The starting design is a 68-residue minibinder with four helices, modelled against the toxin CcdB from Sphingomonadaceae. Every structure and outcome described here is a computed prediction, and none comes from an experiment.

Target sequence: MAQFDVYILPDGAHVVDVQSPLASVHRTRLVIPLIDPSDDTNVVGRLNPQVTLDGEPWLLATHFVVTLDAKLLRARIGSLADQEWTIKAALDFLINGF

Starting design: SMEAILEQLKEEFFPDSMDAVERHVSYLEEQGATPEQAIEQLILILGVLDEEKGAAMFERFRELEAQS

Modelled complex:
Amino acid sequence: MAQFDVYILPDGAHVVDVQSPLASVHRTRLVIPLIDPSDDTNVVGRLNPQVTLDGEPWLLATHFVVTLDAKLLRARIGSLADQEWTIKAALDFLINGF
Amino acid sequence: SMEAILEQLKEEFFPDSMDAVERHVSYLEEQGATPEQAIEQLILILGVLDEEKGAAMFERFRELEAQS
Repeated sequence: MAQFDVYILPDGAHVVDVQSPLASVHRTRLVIPLIDPSDDTNVVGRLNPQVTLDGEPWLLATHFVVTLDAKLLRARIGSLADQEWTIKAALDFLINGF
Repeated sequence: SMEAILEQLKEEFFPDSMDAVERHVSYLEEQGATPEQAIEQLILILGVLDEEKGAAMFERFRELEAQS
């Protein structure tokens, strides 16, 4: 399990693990949901950037960042490590605003 | 206390962006988070943005959690 790995949850939701490797957390992971770009017309561009996973577009639902039980992160489907700066900029925007 | 940690987060990381922090805390509480869980998540988010400061704040949080 590495930072920016992407998983499908048991309910079918897609999430990216953004937790820092310096955070010594044993049972939970900080994740951001990835949503279908066609399903949301009210996105804030800097807060909800588009990311690409294996050639497919997803929206980063940064405003829904949450911690989940690490046991739910079992079905790894890829990584967004090459888009680390996009994800960090969205989190920065969430907390620090405009 | 958890209140003290929240104040330190506001003062050190978000001195001019308190509305965004308070909005996200409200979202977490609406999802069922306790105040302690919401503060923990803010510290973890900080750790993504500033890994050394986030790690230091997380250690302080864990020390208070262990006292309860």

The binder's third helix lies across a largely hydrophobic surface. Its Gln41 meets target Thr67, Leu44 and Ile45 share target Leu30, and Ile45 also reaches target Ile95. Binder Val48 and Leu49 sit against the target helix around Leu91.

From a binder loop, Phe14 and Ser17 cover the area of target Ile95 and Asn96. The second helix sets His24 against target Leu94 and Tyr27 against target Phe64. The fourth follows a target loop, with binder Glu51 and Ala55 at target Leu22 and binder Phe58 at target Val25.

Each round makes changes to the working design, the best-ranked binder so far, and is compared with it.

## Round 1: positions 30 and 41

Glu30→Ser with Gln41→Asn ranks better, and both enter the working design. In the third helix, Gln41 rests on target Thr67, whereas the shorter Asn hydrogen-bonds to the backbone of target Val65. Binder position 30 makes no lasting contact with either side chain. The new bond is a plausible explanation, though neither change is tested alone.

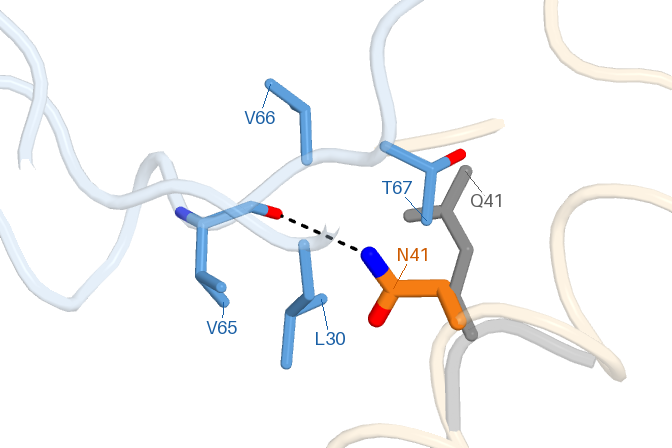
Gln41→Asn beside target Leu30, Val65 and Thr67, with the old side chain gray, the new one orange and target residues blue. Each close-up shows one of several predicted models, with close polar atoms joined by dashes; the description keeps to bonds found in a majority of the models.

## Round 2: positions 16, 41 and 45

Asp16→Ile, Asn41→Leu and Ile45→Phe are predicted to bind far worse, and the variant cannot be placed reliably on the target. Leu lacks the amide that bonds to target Val65, and Phe may be too bulky for the space between target Leu30 and Ile95. The binder's loop residue Asp16 has no regular contact to lose.

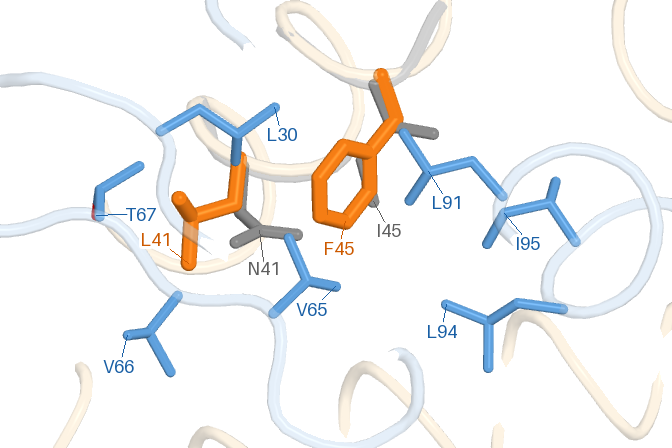
Ile45→Phe and Asn41→Leu laid onto the earlier pose, near target Leu30, Val65 and Ile95.

## Round 3: positions 49 and 51

Leu49→Arg with Glu51→Leu comes out far behind in the prediction. In the working design, Leu49 lies against target Lys88, Leu91 and Asp92, and Glu51 against target Leu22. No dependable complex emerges for the variant, so it is only an inference that Arg puts a charge where a hydrocarbon side chain fits more easily.

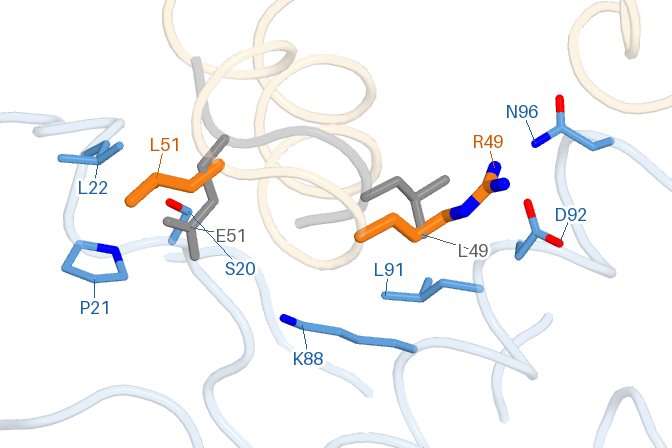
Leu49→Arg and Glu51→Leu superimposed on the earlier pose, with target Leu22, Lys88, Leu91 and Asp92.

## Round 4: positions 21, 45 and 49

The combination of Val21→Arg, Ile45→Val and Leu49→Tyr ranks far worse, leaving the binding mode uncertain. All three binder positions face the same target helix. Arg could bring charge close to target Ile95, which Val21 only grazes. Val offers less surface to target Leu30 and Ile95, and Tyr may crowd target Leu91.

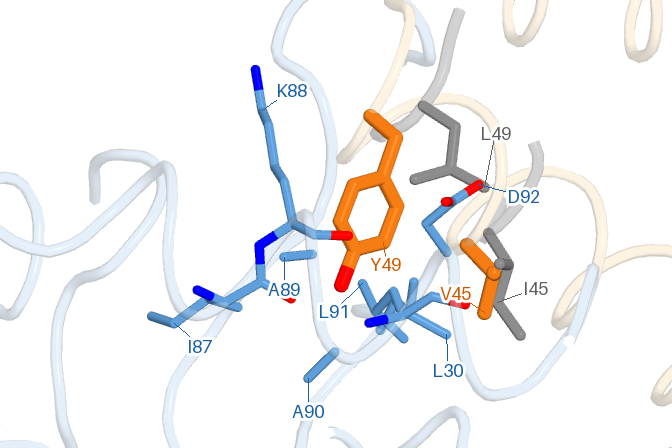
Ile45→Val and Leu49→Tyr on the earlier pose, near target Leu30, Lys88 and Leu91.

## Round 5: positions 24, 44 and 45

His24→Arg, Leu44→Phe and Ile45→Tyr are together predicted to be highly damaging. Beforehand, binder His24 touches target Leu94 and Ile95, while binder Leu44 and Ile45 flank target Leu30. Afterwards there is no trustworthy placement. Two neighbouring aromatic rings may overfill a surface suited to aliphatic side chains, and the added charge could contribute.

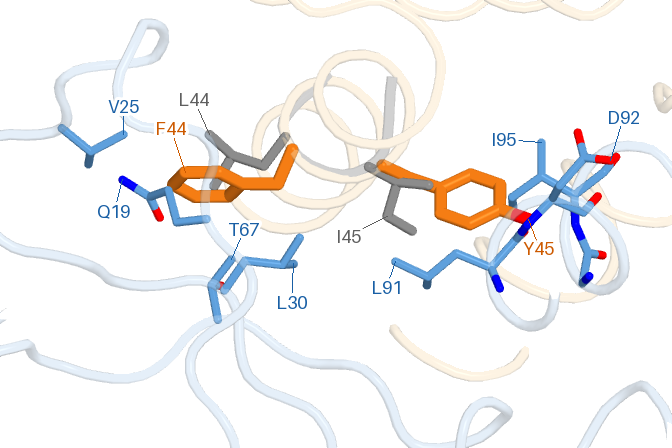
Ile45→Tyr and Leu44→Phe overlaid on the earlier pose, with target Gln19, Leu30 and Ile95.

## Round 6: positions 44, 48 and 51

With Leu44→Gln, Val48→Asp and Glu51→Val, the design ranks far worse and finds no convincing position on the target. The first two changes make the third helix's contact face more polar. Asp seems especially awkward among target Val18, Lys88 and Leu91, since burying a carboxylate is costly even near a lysine.

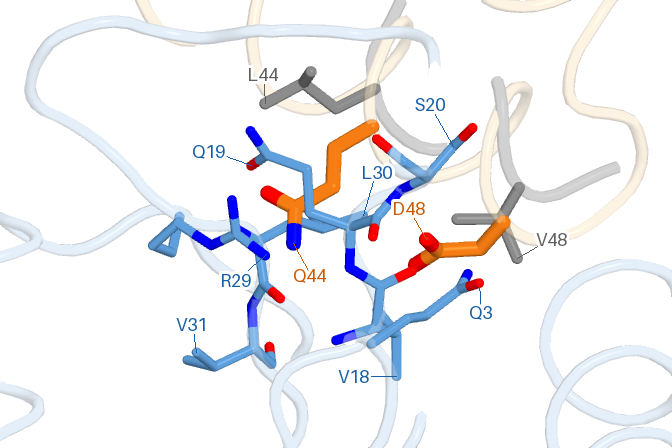
Val48→Asp and Leu44→Gln placed on the earlier pose, beside target Val18, Gln19 and Leu30.

## Round 7: positions 19, 36 and 58

Asp19→Glu, Glu36→Lys and Phe58→Leu come out far ahead in the prediction, and all three are carried forward. Binder positions 19 and 36 have no stable target contact before or after, and Leu58 gives up the ring's contacts with target Ser24 and Val25.

Elsewhere, binder Val21 settles against target Ile95 as binder Ala20 and His24 leave it, and binder Val48 loses target Val18. These shifts do not explain so large a gain.

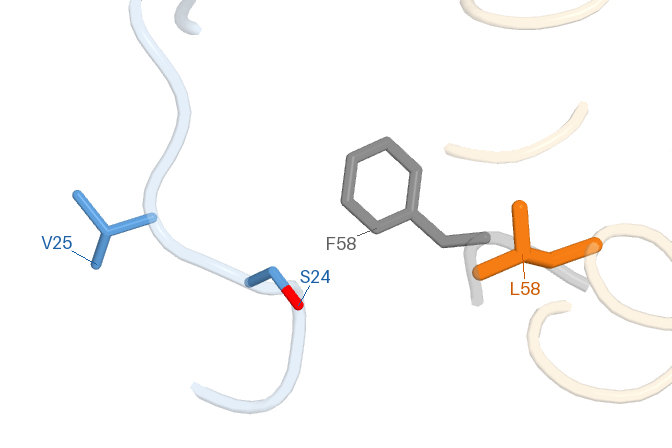
Phe58→Leu beside target Ser24 and Val25.

## Round 8: positions 24 and 45

His24→Trp with Ile45→Tyr is predicted to bind far worse. The working design fits His24 against target Val65 and Leu94, and Ile45 against target Leu30 and Ile95. Both replacements are larger and may hold the second and third helices off this surface, although the variant's placement is too uncertain to show it.

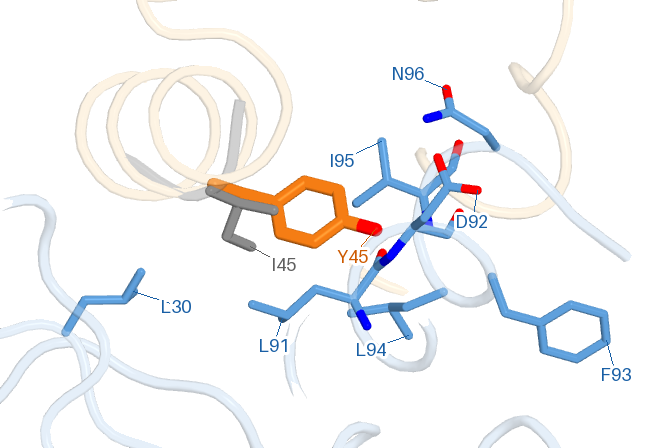
Ile45→Tyr laid onto the earlier pose, among target Leu30, Leu91, Leu94 and Ile95.

## Round 9: positions 45 and 49

Ile45→Gln and Leu49→Asp rank far worse, with no well-defined complex. The original side chains cover target Leu30, Ile95 and Leu91 between them. An amide and a carboxylate would probably shed water there without finding enough polar partners in return.

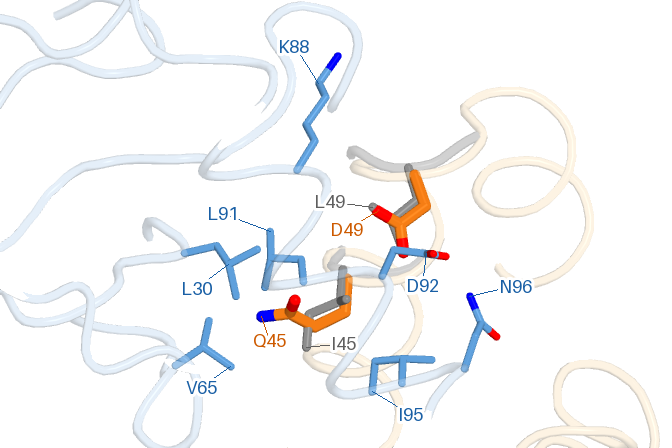
Ile45→Gln and Leu49→Asp on the earlier pose, with target Leu30, Leu91, Asp92 and Ile95.

## Round 10: positions 27, 41 and 44

The prediction puts Tyr27→Asn, Asn41→His and Leu44→Phe far behind the working design, and cannot settle how they sit. Asn removes the ring that meets target Phe64. Binder Asn41 by now only brushes target Leu30 and Val65 through Thr67, but new rings there and at binder position 44 might crowd that area.

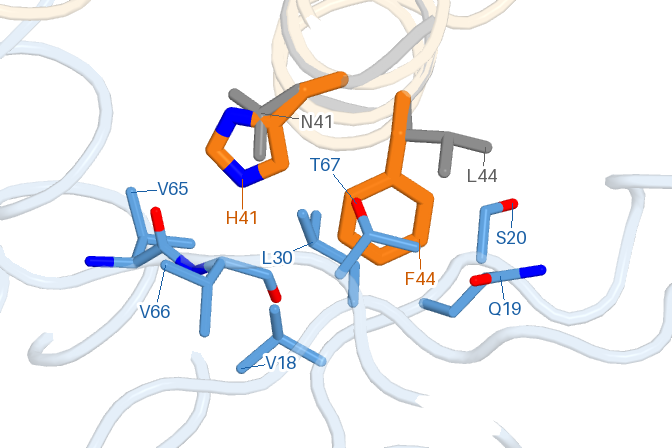
Leu44→Phe and Asn41→His superimposed on the earlier pose, near target Gln19, Leu30 and Val65.

## Round 11: positions 17, 24 and 51

Ser17→Glu, His24→Tyr and Glu51→Arg are predicted to be strongly damaging as a set. In the binder loop, Ser17 hydrogen-bonds to the backbone of target Ile95, a close approach that the longer, charged Glu is unlikely to reproduce. Tyr also needs more room than His beside target Val65 and Leu94. With no reliable geometry for the variant, both explanations remain tentative.

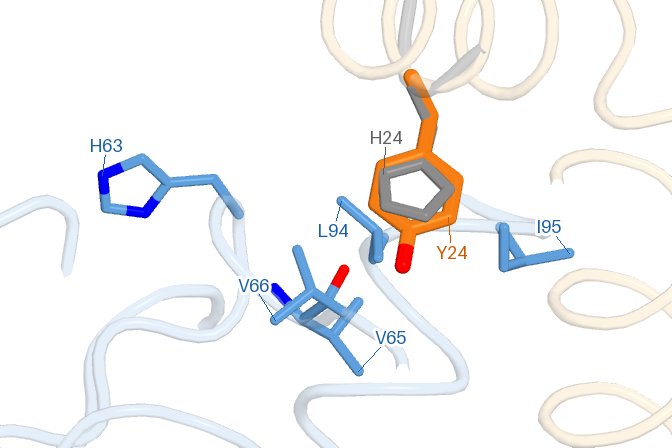
His24→Tyr overlaid on the earlier pose, beside target Val65, Leu94 and Ile95.

## Round 12: positions 4, 27 and 47

Ala4→Glu, Tyr27→Met and Gly47→Ala rank far worse. Binder position 4 stays out of contact, Met27 still meets target Phe64, and the Ala47 backbone hydrogen-bonds to target Ser20, which Gly hardly reaches.

Binder Ala20 replaces Val21 on target Ile95, binder Leu58 gains target Ala23, and binder Leu49 loses target Lys88. The missing aromatic pairing or a shift caused by the added methyl may outweigh the new bond.

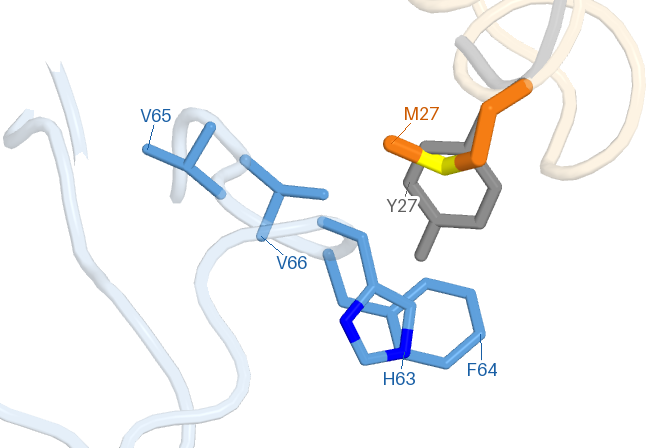
Tyr27→Met against target His63, Phe64, Val65 and Val66.

## Round 13: positions 14 and 23

Phe14→Asp with Arg23→Val comes out far behind in the prediction. The binder's Phe14 covers target Ile95, whereas Asp14 lies against target Asn96 and bonds to it through its own backbone. Binder position 23 has no persistent contact in either model. Losing the hydrophobic ring is the likelier cost, even though binder Phe13 moves onto target Ile95.

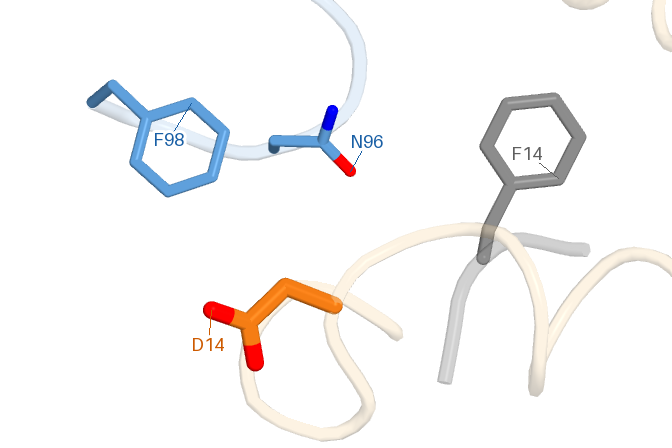
Phe14→Asp near target Asn96 and Phe98, with the old binder laid onto the new pose.

## Round 14: positions 14, 27 and 49

The variant with Phe14→Tyr, Tyr27→Leu and Leu49→Ile is predicted to bind worse. Tyr14 keeps target Ile95, Leu27 keeps target Phe64, and Ile49 holds target Leu91 and Asp92 while losing Lys88. Binder Ser17 even gains a hydrogen bond to target Asn96. The contacts give no clear reason for the decline, though Leu may match target Phe64 less well than a flat ring does.

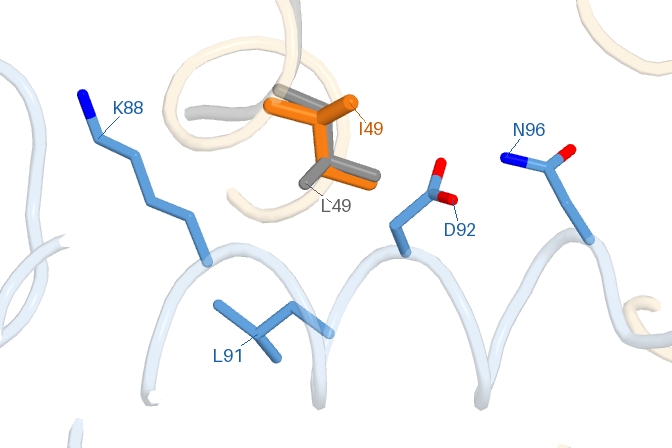
Leu49→Ile beside target Lys88, Leu91, Asp92 and Asn96.

## Round 15: positions 27 and 48

Tyr27→Leu paired with Val48→Glu ranks far worse. Leu27 touches target His63 as well as Phe64. Glu48 leaves the valine's place on target Lys88 and Leu91, instead hydrogen-bonding to target Gln3 and resting on target Ser20. Binder Leu49 also loses target Lys88. The polar bond may be poor compensation for packing against the target helix, but the loss of Tyr27 could share the blame.

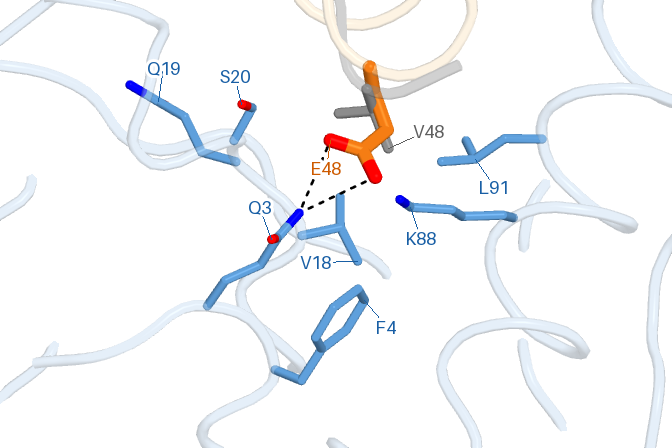
Val48→Glu among target Gln3, Ser20, Lys88 and Leu91.

## Round 16: positions 22, 49 and 58

Glu22→Gln, Leu49→Val and Leu58→Phe are predicted to be advantageous and join the working design. Val49 keeps target Leu91 and Asp92 but not Lys88, and binder Leu46 now reaches target Ile95. The restored Phe58 just skims target Ser24, while binder position 22 remains without a regular partner.

The smaller Val may let the third helix sit closer, though its effect is not isolated. Since position 58 has now moved in both directions in improved variants, neither residue is clearly preferred there.

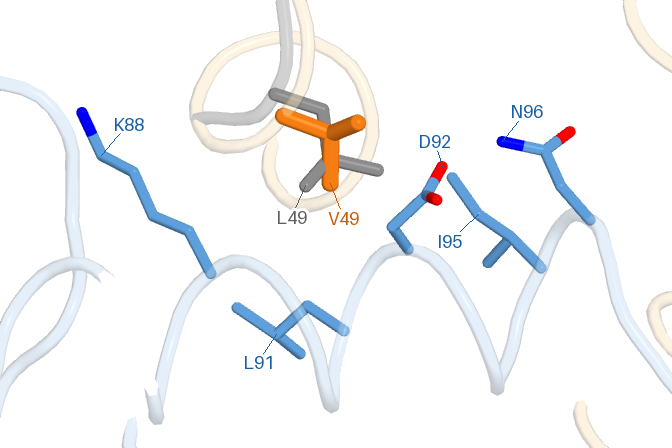
Leu49→Val with target Lys88, Leu91, Asp92 and Ile95.

## Round 17: positions 24, 44 and 54

His24→Phe, Leu44→Gln and Gly54→Ala fall far behind in the prediction. Phe24 retains target Val65 and Leu94, and binder position 54 stays off the interface. Gln44, however, makes only glancing contact with target Gln19 and Leu30, where Leu sits firmly. Binder Tyr27 loses target Val66, while binder Val49 gains target Lys88. Poorer cover of target Leu30 is a reasonable, unproven explanation.

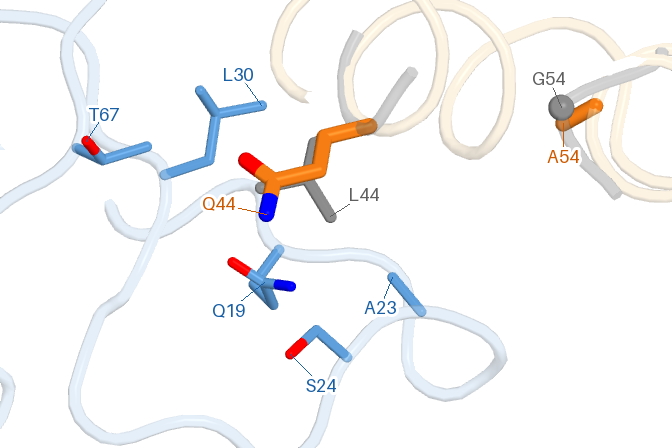
Leu44→Gln and Gly54→Ala, with target Gln19, Ala23, Ser24 and Leu30.

## The resulting design

The best design overall is the one from round 16: SMEAILEQLKEEFFPDSMEAVQRHVSYLESQGATPKQAIENLILILGVVDEEKGAAMFERFRELEAQS

It carries Asp19→Glu, Glu22→Gln, Glu30→Ser, Glu36→Lys, Gln41→Asn and Leu49→Val, with position 58 back at Phe. It ranks far better than the start, and its interface is predicted with confidence.

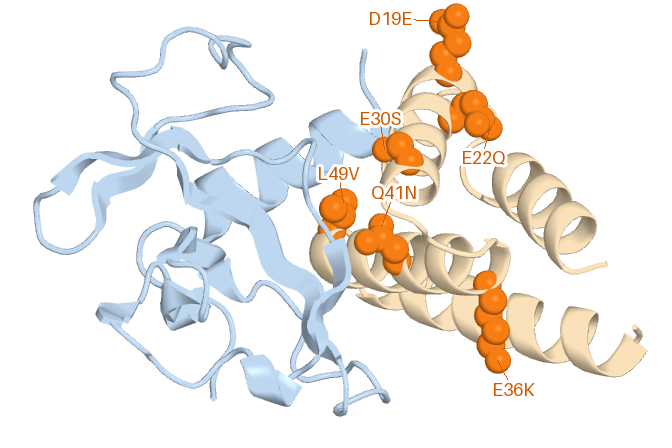
The final complex, with the target pale blue, the binder pale orange and side chains that differ from the start as orange spheres.

## What the target wants

The predictions favor an aliphatic helix face over target Leu30, Leu91 and Ile95. Binder Ile45 is central, touching all three and target Val65, with support from binder Leu44, Leu46, Val48 and a Val or Leu at 49. Every variant with an aromatic, polar or charged residue at 44, 45, 48 or 49 ranks far worse, as does the one with Val45.

Around this core, they favor binder Phe14 on target Ile95, the ring of Tyr27 on target Phe64, a compact His24 at target Val65 and Leu94, and a small hydrogen-bonding Ser17 by the backbone of target Ile95. The final model also places binder Val21 on target Ile95 and Glu51 on target Leu22, and bonds binder Arg23 to the backbone of target Phe98.

Because changes always come in groups, each single-position preference is an inference. Taken together, the predictions favor varying the binder's periphery while avoiding extra bulk or charge in the interface core, and keeping hydrophobic packing instead of trading it for a new hydrogen bond.